Researcher: The target is a PadR-type transcription regulator, with this sequence: MSENYKKEIVQRITKNLLDIQLLNLIQAQPSIWGYRIKKKVEADFNIKLRHGALYPMLNSLEQRGFIAGKKQKESGRARKGYIVTKEGKKYLQSYNAILREQLKTSENQ

The starting binder is a 78-residue minibinder: SKPEKLLAALADDADDDDDDEQMTILTLKMFYRQLKKEAEEMAAESGSPEIARQIFDKVEKIMYSMMELMFSDFFHSS

Modelled complex:
């Protein structure tokens, strides 16, 4: 019983942390489009991802209002570029504040 | 450091076609990068090598806790 919940909980933690990290990446490169996000992640982290692996998280971030997609033409092809919204920036600021709180030392606060 | 060594070993062992495994490794790597970035900023603000050392000790403790949670599952779920 408890071992079944362990796998589910790990998957939920993974998904929620990855969404936040993608938001960080998009903020660093405004108007980056989905294919470039995948390629940048693979290069920066020396990892391999299947096509479409990141789309569910990108869609979730967009539905939550943390990123906005804009269709653009690039080299004659329609591409969806992403920017971080004002709400997405607020969310990241809150996340970063939580990280800093976890890193504080009691001896020198 | 030990978190980087363990993450590298996990990446070397990863199945390129296992999406869940790749996503977990990616999540840990991106989280570690962000945690180190925050720690570096806090250490610089402190101006103290002793405080800096304590901050990076916490980075390692947090990373080991996260890897034990996620990493143990992948080794036991075969």
């Amino acid at each position: 019983m408890s071992e079944n919940y362990k796998k589910e909980i790990v998957q939920r933690i993974t998904k929620n942390l990855l969404d936040i990290q993608l938001l960080n990446l998009i903020q660093a490169q405004p108007s980056i489009w989905g294919y470039r996000i995948k390629k940048k992640v693979e290069a920066d982290f020396n990892i391999k991802l299947r096509h479409g692996a990141l789309y569910p998280m990108l869609n979730s971030l967009e539905q939550r209002g943390f990123i906005a997609g804009k269709k653009q033409k690039e080299s004659g092809r329609a591409r969806k570029g992403y920017i971080v919204t004002k709400e997405g920036k607020k969310y990241l600021q809150s996340y970063n504040a939580i990280l800093r709180e976890q890193l504080k030392t009691s001896e020198n606060q | 450091s030990k978190p980087e060594k363990l993450l590298a070993a996990l990446a070397d062992d990863a199945d390129d076609d296992d999406d869940d495994e790749q996503m977990t490794i990616l999540t840990l790597k991106m989280f570690y990068r962000q945690l180190k970035k925050e720690a570096e900023e806090m250490a610089a603000e402190s101006g103290s090598p002793e405080i800096a050392r304590q901050i990076f000790d916490k980075v390692e403790k947090i990373m080991y806790s996260m890897m034990e949670l996620m990493f143990s599952d992948f080794f036991h779920s075969s």

Where do they meet?

Modeller: The binder's second helix lies across the target's Leu17, Leu18, Phe45 and Ile47, then continues to Leu99, Arg100 and Leu103. Its third helix reaches target residues near both ends of the chain. Every structure and outcome here is a computed prediction, with no experiment behind it. Changes are always in the binder, and the partners they touch belong to the target.

Researcher: The first candidate is F31W+I51A+I55Y. Phe31 rests on Leu99, Ile51 on Asn108, and Ile55 grazes Leu103 and Thr105. What happens?

Modeller: The set is expected to reduce affinity. Trp31 lies against Leu17 instead, Ala51 has no steady partner, and Tyr55 meets Lys104. The binder's Leu35 also loses Leu103. The larger rings may disturb the packing, but no single change can be blamed.

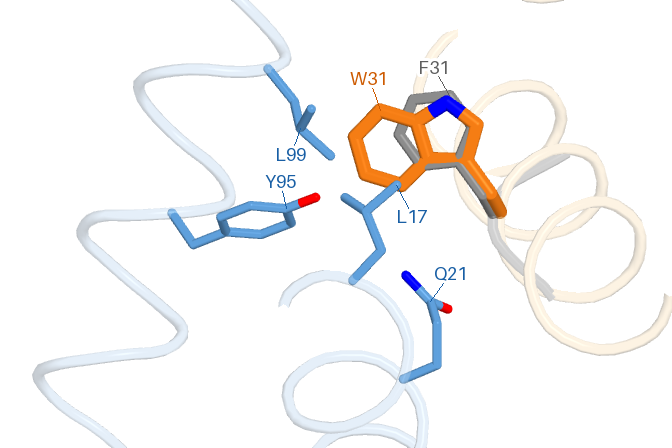
F31W near the target's Leu17, Gln21, Tyr95 and Leu99, with the old side chain gray, the new one orange and target residues blue. These views use one predicted model apiece and draw its polar contacts as dashes; the text counts only contacts that most of the models share.

Researcher: What about I51Y alone, replacing that contact with Asn108?

Modeller: The predicted effect is negative. Tyr51 only brushes Lys104, while the binder's Lys58 loses its packing and backbone hydrogen bond there. The ring may displace a useful neighbor.

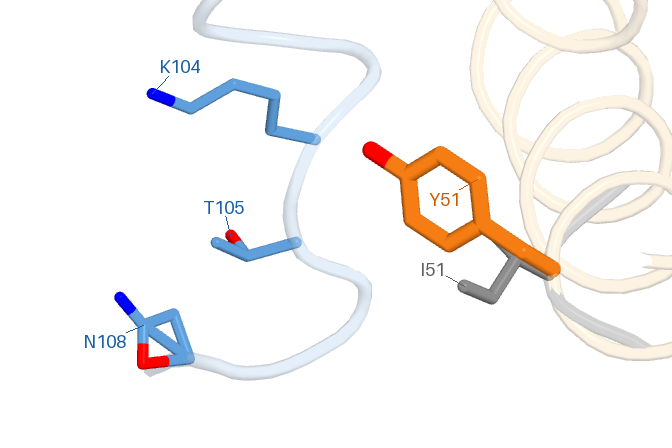
I51Y with the target's Lys104, Thr105 and Asn108.

Researcher: Asp73, in a binder loop, has no steady partner. How does D73V fare?

Modeller: It is expected to enhance affinity, and this becomes the working design. Val73 settles against Lys6, Lys7 and Val10. Lysines might seem to call for an acid, but their long hydrocarbon stems, together with Val10, probably offer a surface that suits a small nonpolar group.

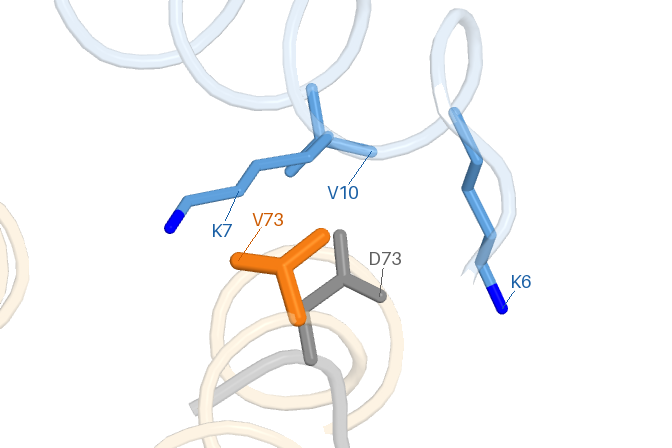
D73V with the target's Lys6, Lys7 and Val10.

Researcher: On that background, take D20E+I25V+M70Q. Asp20 hydrogen-bonds to Gln11, Ile25 skims Ile47, and Met70 leans on Thr14.

Modeller: This candidate is less likely to bind, by the model. Glu20 forms a salt bridge with Lys15, Val25 meets Ile47, and Gln70 hydrogen-bonds to Thr14. However, the binder's Met23 loses Leu49 and Met57. The new polar bonds may not repay the lost packing and the cost of shedding water.

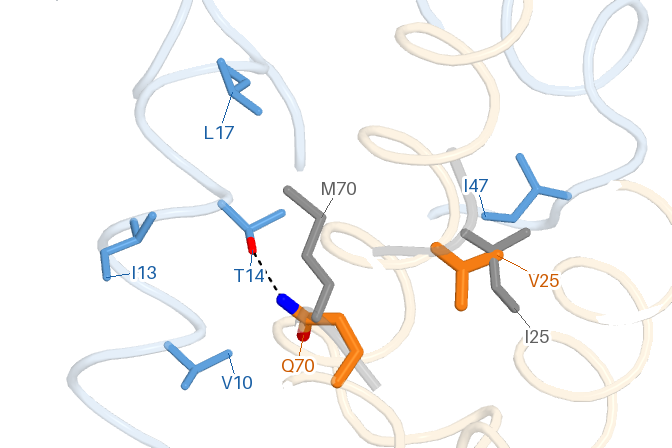
M70Q and I25V with the target's Val10, Ile13, Thr14, Leu17 and Ile47.

Researcher: And Q54K, where the glutamine lies against Thr105?

Modeller: It is predicted to be harmless but no help, so Gln54 stays. Lysine keeps the same contact, suggesting that either long polar side chain will serve.

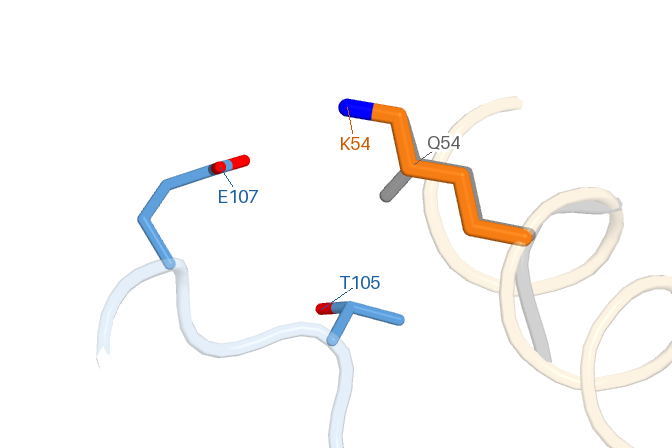
Q54K with the target's Thr105 and Glu107.

Researcher: Asp19 touches Arg50 and forms a salt bridge with it. What does D19Y do?

Modeller: Expected affinity is about the same, and the change is left out. Tyr19 rests on Ala53 and hydrogen-bonds to its backbone, which may compensate for the missing salt bridge.

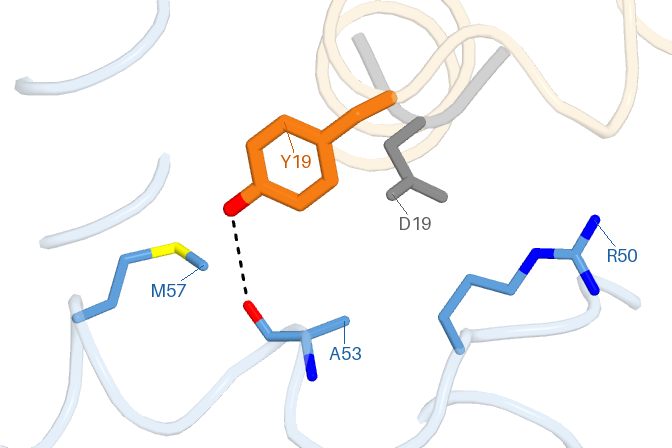
D19Y with the target's Arg50, Ala53 and Met57.

Researcher: Next is M30Y. The methionine sits among Gln21, Leu25 and Phe45.

Modeller: That is predicted to be harmful. Tyr30 keeps Gln21 and Phe45 but trades Leu25 for Val41, and the binder's Gln22 loses its hydrogen bond to the Lys48 backbone. A flexible methionine probably fits this hollow better than a rigid ring with a hydroxyl.

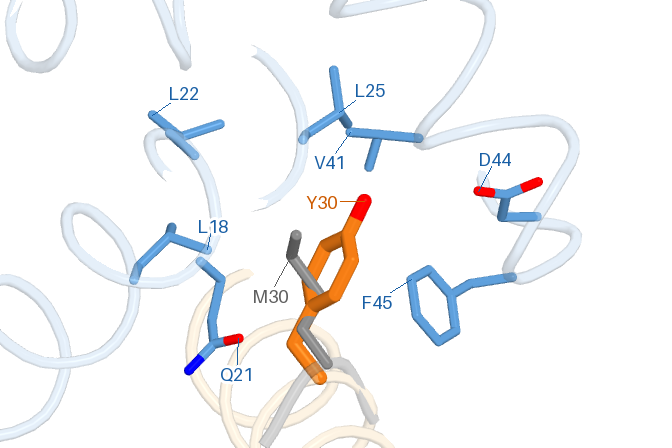
M30Y among the target's Gln21, Leu25, Val41 and Phe45.

Researcher: Leu35 contacts Leu103. How about L35T?

Modeller: The predicted effect is neutral, so leucine remains. Threonine still reaches Leu103, and its smaller nonpolar surface seems to be enough.

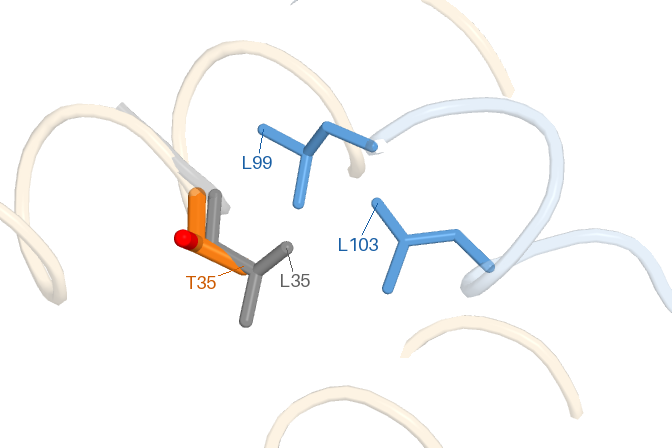
L35T with the target's Leu99 and Leu103.

Researcher: Thr27 nestles against Thr14, Leu17 and Leu18. What comes of T27N?

Modeller: Affinity is expected to fall sharply. Asn27 keeps all three partners and adds a hydrogen bond to the Thr14 backbone, though the binder's Phe31 loses Leu17. The contacts hardly explain so large a drop. Plausibly, an amide is costly to bury against leucines where threonine offers a methyl group.

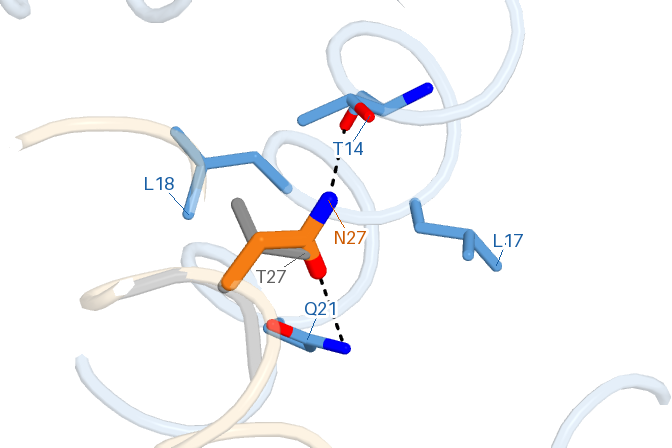
T27N with the target's Thr14, Leu17, Leu18 and Gln21.

Researcher: What of R33V? In the working design, the arginine lies along Phe45.

Modeller: It is predicted to be harmless, without a gain, and is not kept. Val33 has only a glancing contact with Phe45, so the arginine's reach seems dispensable.

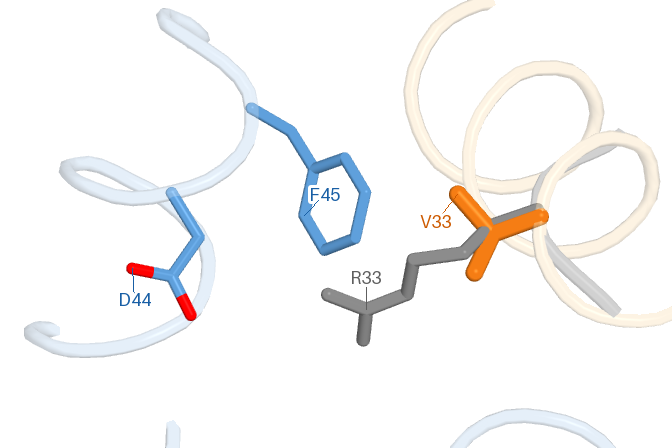
R33V with the target's Asp44 and Phe45.

Researcher: Ile51 now just grazes Glu107. Does I51N matter?

Modeller: By the model, binding is about as likely as before, so isoleucine stays. Asn51 hydrogen-bonds to Thr105 and Asn108, but the binder's Glu50 ends up near the like-charged Glu107. These effects may cancel. The position seems to take a small amide more readily than a bulky ring.

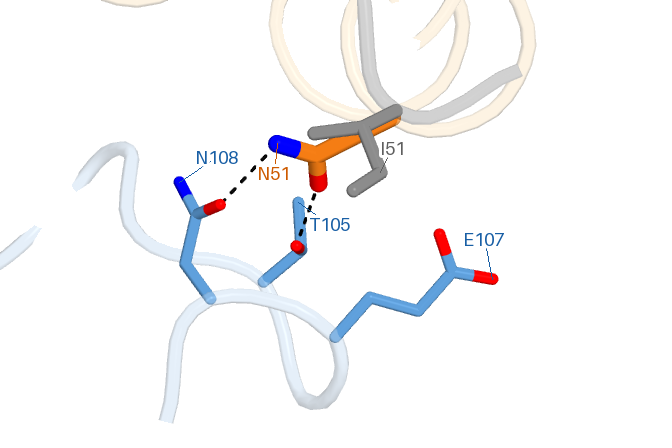
I51N with the target's Thr105, Glu107 and Asn108.

Researcher: Consider M30R+V59F+I62V. Met30 has Gln21, Leu25 and Phe45 around it, Val59 brushes Leu103, and Ile62 rests on Gln102.

Modeller: The predicted effect is strongly negative. Arg30 hydrogen-bonds to Gln21 but gives up Leu25, as tyrosine does. Phe59 gains no real hold on Leu103, and Val62 scarcely reaches Gln102. A charge in the largely nonpolar hollow is a likely cause, though the other changes may share the blame.

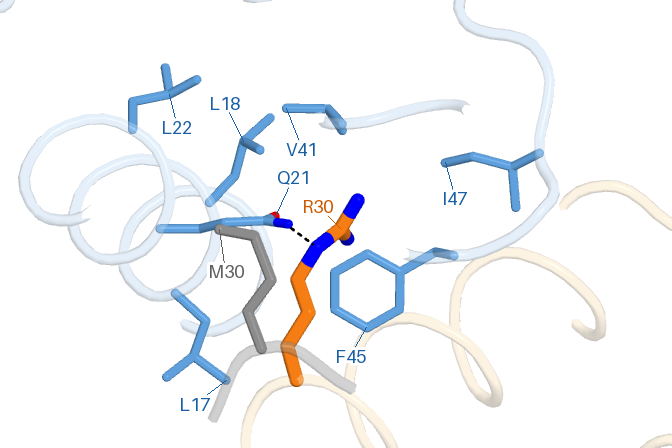
M30R among the target's Leu18, Gln21, Val41 and Phe45.

Researcher: Then there is D20I+L26W+T27F. Asp20 bonds to Gln11; Leu26 touches Leu18, Val41, Phe45 and Ile47; and Thr27 sits on Thr14, Leu17 and Leu18.

Modeller: This candidate is far less likely to bind, by the model. Ile20 lies on Gln11 and Lys15 without the hydrogen bond. Trp26 spreads to Gln21, Leu22, Leu54 and Met57, while Phe27 loses Thr14. The binder's Met23, Met30 and Phe31 each lose a leucine partner, so the rings may be crowding a region that is already filled.

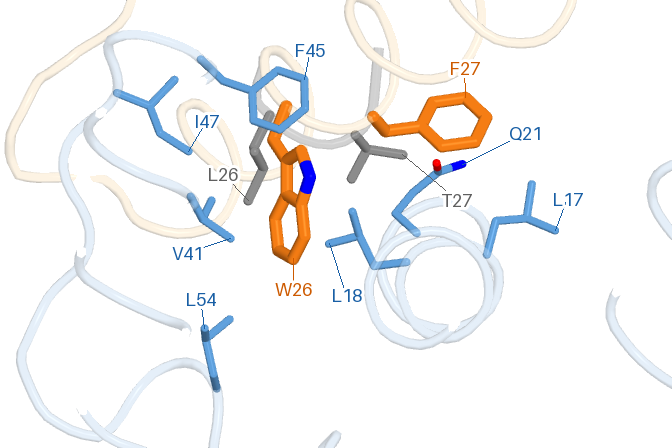
L26W and T27F among the target's Leu17, Leu18, Val41, Phe45 and Ile47.

Researcher: How about F31S+Q34H+E38V? Phe31 touches Leu17 and Leu99, and Gln34 hydrogen-bonds to Asn24 and Asn96. Glu38 lies on Asn96 and Leu99, with a salt bridge to Arg100.

Modeller: Together they are predicted to be helpful, and all three join Val73 in the working design. Ser31 makes only slight contact with Gln21. His34 hydrogen-bonds to Gln21 and Asn96 and fits against Asn24, Tyr95 and Leu99. Val38 covers Leu99, Arg100 and Leu103. Removing the phenylalanine may make room for histidine while valine suits the leucines, but their contributions cannot be separated.

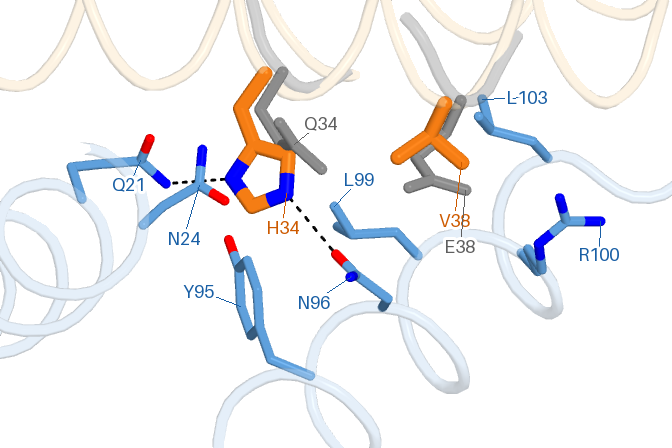
Q34H and E38V with the target's Gln21, Asn24, Tyr95, Asn96, Leu99, Arg100 and Leu103.

Researcher: From there, take H34E+I55M+K58I. His34 has the contacts just described, Ile55 touches Leu103, and Lys58 lies along Leu103 and Lys104, bonding to the latter's backbone.

Modeller: The set is expected to reduce affinity greatly. Glu34 hardly reaches Gln21 and Asn24, and Met55 leaves Leu103. Ile58 touches Leu103, Ser106 and Glu107, but its side chain cannot hydrogen-bond. The binder's Leu35 and Val38 also lose leucine contacts, suggesting that the whole patch loosens.

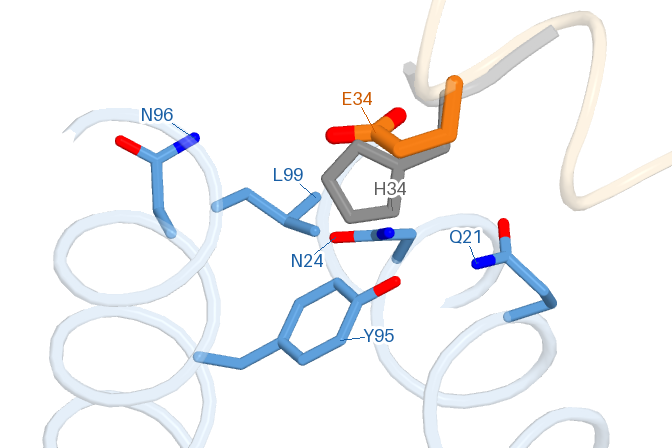
H34E with the target's Gln21, Asn24, Tyr95, Asn96 and Leu99.

Researcher: Gln54 still rests on Thr105. What does Q54K do in this working design?

Modeller: Again the predicted effect is neutral, and glutamine is retained. Lys54 holds the same partner, so the added charge appears to matter little.

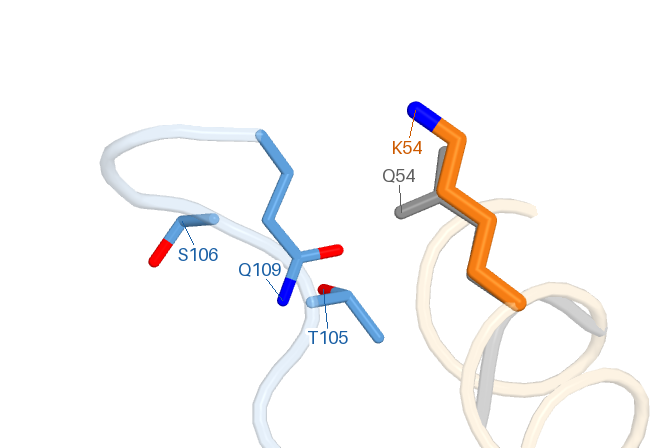
Q54K with the target's Thr105, Ser106 and Gln109.

Researcher: Now T27R+A39L+E45G. Thr27 is against Thr14, Leu17 and Leu18, Ala39 skims Leu103, and Glu45 forms a salt bridge with Arg100.

Modeller: That is predicted to be very harmful. No reliable bound arrangement emerges, so there are no new contacts to describe. A long, charged arginine may not fit where threonine does, in keeping with the other replacements there. Glycine also removes the salt bridge and could weaken the helix.

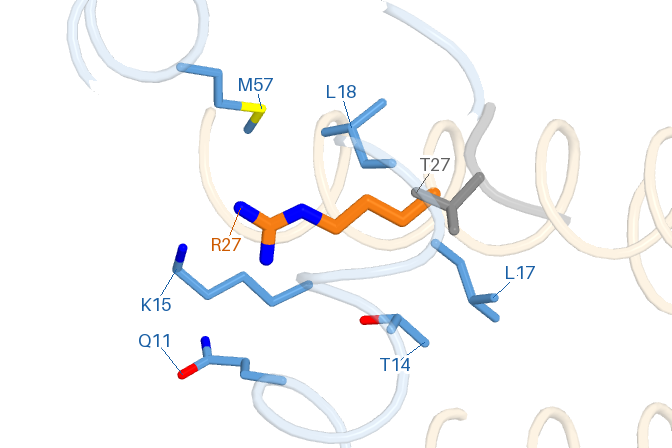
T27R near the target's Thr14, Leu17 and Leu18.

Researcher: And S31L+V73L+S77N? Ser31 brushes Gln21, Val73 sits on Lys6, Lys7 and Val10, and Ser77 has no lasting partner.

Modeller: The model makes this one less likely to bind. Leu31 only grazes Gln21 and Tyr95, Leu73 loses Lys6, and Asn77 finds no steady contact. The larger side chains seem to add bulk without improving the fit, though none is isolated here.

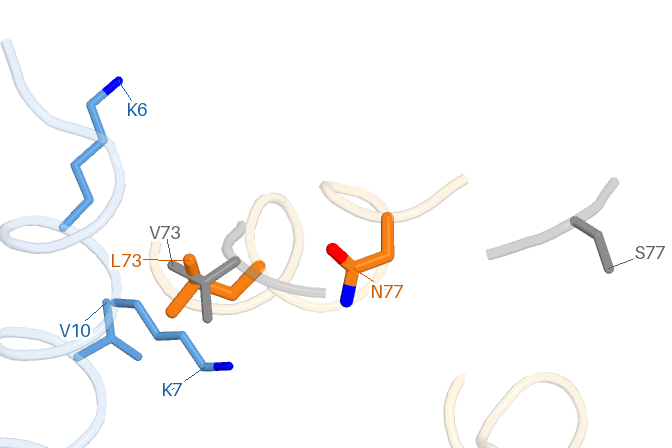
V73L and S77N with the target's Lys6, Lys7 and Val10.

Researcher: The binder's Ala44 makes no steady contact with the target. What about A44E?

Modeller: Expected affinity is essentially unchanged, and alanine stays. Glu44 finds no partner either, probably because it points away from the interface.

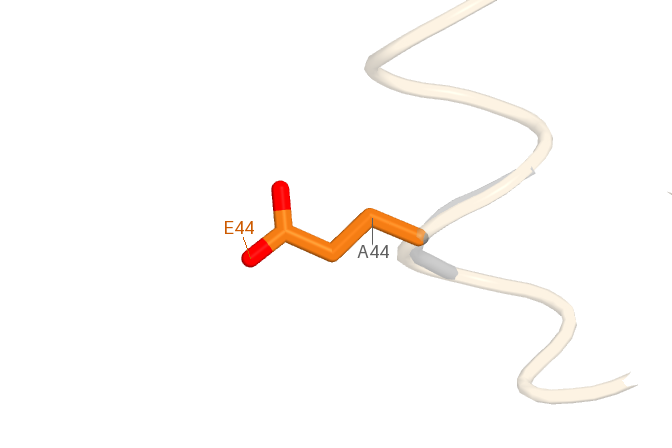
A44E, with no target residue close enough to be drawn.

Researcher: Which design comes out best overall?

Modeller: The one carrying F31S+Q34H+E38V+D73V. Its interface is confidently predicted, and it is expected to bind better than the start. Its sequence is: SKPEKLLAALADDADDDDDDEQMTILTLKMSYRHLKKVAEEMAAESGSPEIARQIFDKVEKIMYSMMELMFSVFFHSS

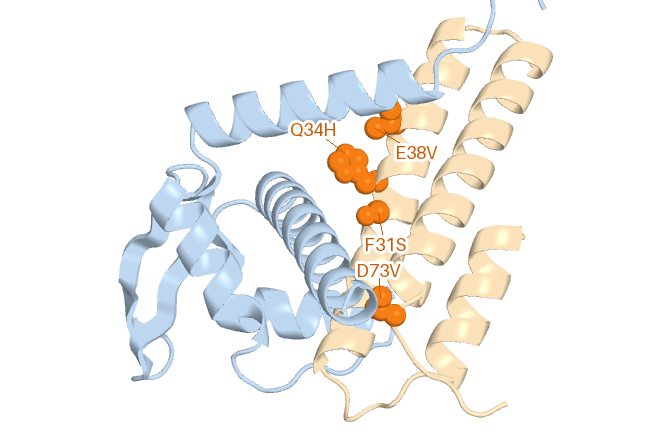
The whole final complex, with the target pale blue, the binder pale orange and the side chains that differ from the start as orange spheres.

Researcher: So what does this target want from a binder?

Modeller: The predictions favor a closely fitted second helix. The binder's Met23, Leu26, Thr27 and Met30 cover the mostly nonpolar surface around the target's Leu17, Leu18, Val41 and Phe45. Position 27 is best left as a compact threonine, and position 30 as a flexible methionine. Candidates with rings at 26, 27 or 30, arginine at 27 or 30, or asparagine at 27 all have lower predicted affinity.

Further along, the model favors a small serine at 31, histidine at 34 and valine at 38 as a set. The histidine bridges the target's Gln21 and Asn96, and the valine covers its Leu99 and Leu103. The binder's Ile55, Lys58 and Glu45 are worth keeping for their hold on Leu103, the Lys104 backbone and Arg100 respectively, though none is changed alone. At 73, a small nonpolar side chain is favored against the target's Lys6, Lys7 and Val10.

Binder positions 19, 33, 35, 44 and 54 tolerate the replacements tried, while 51 accepts asparagine but not tyrosine. Avoid adding bulk or hydrogen bonds at the expense of existing packing, since in these predictions extra contacts often accompany a poorer result.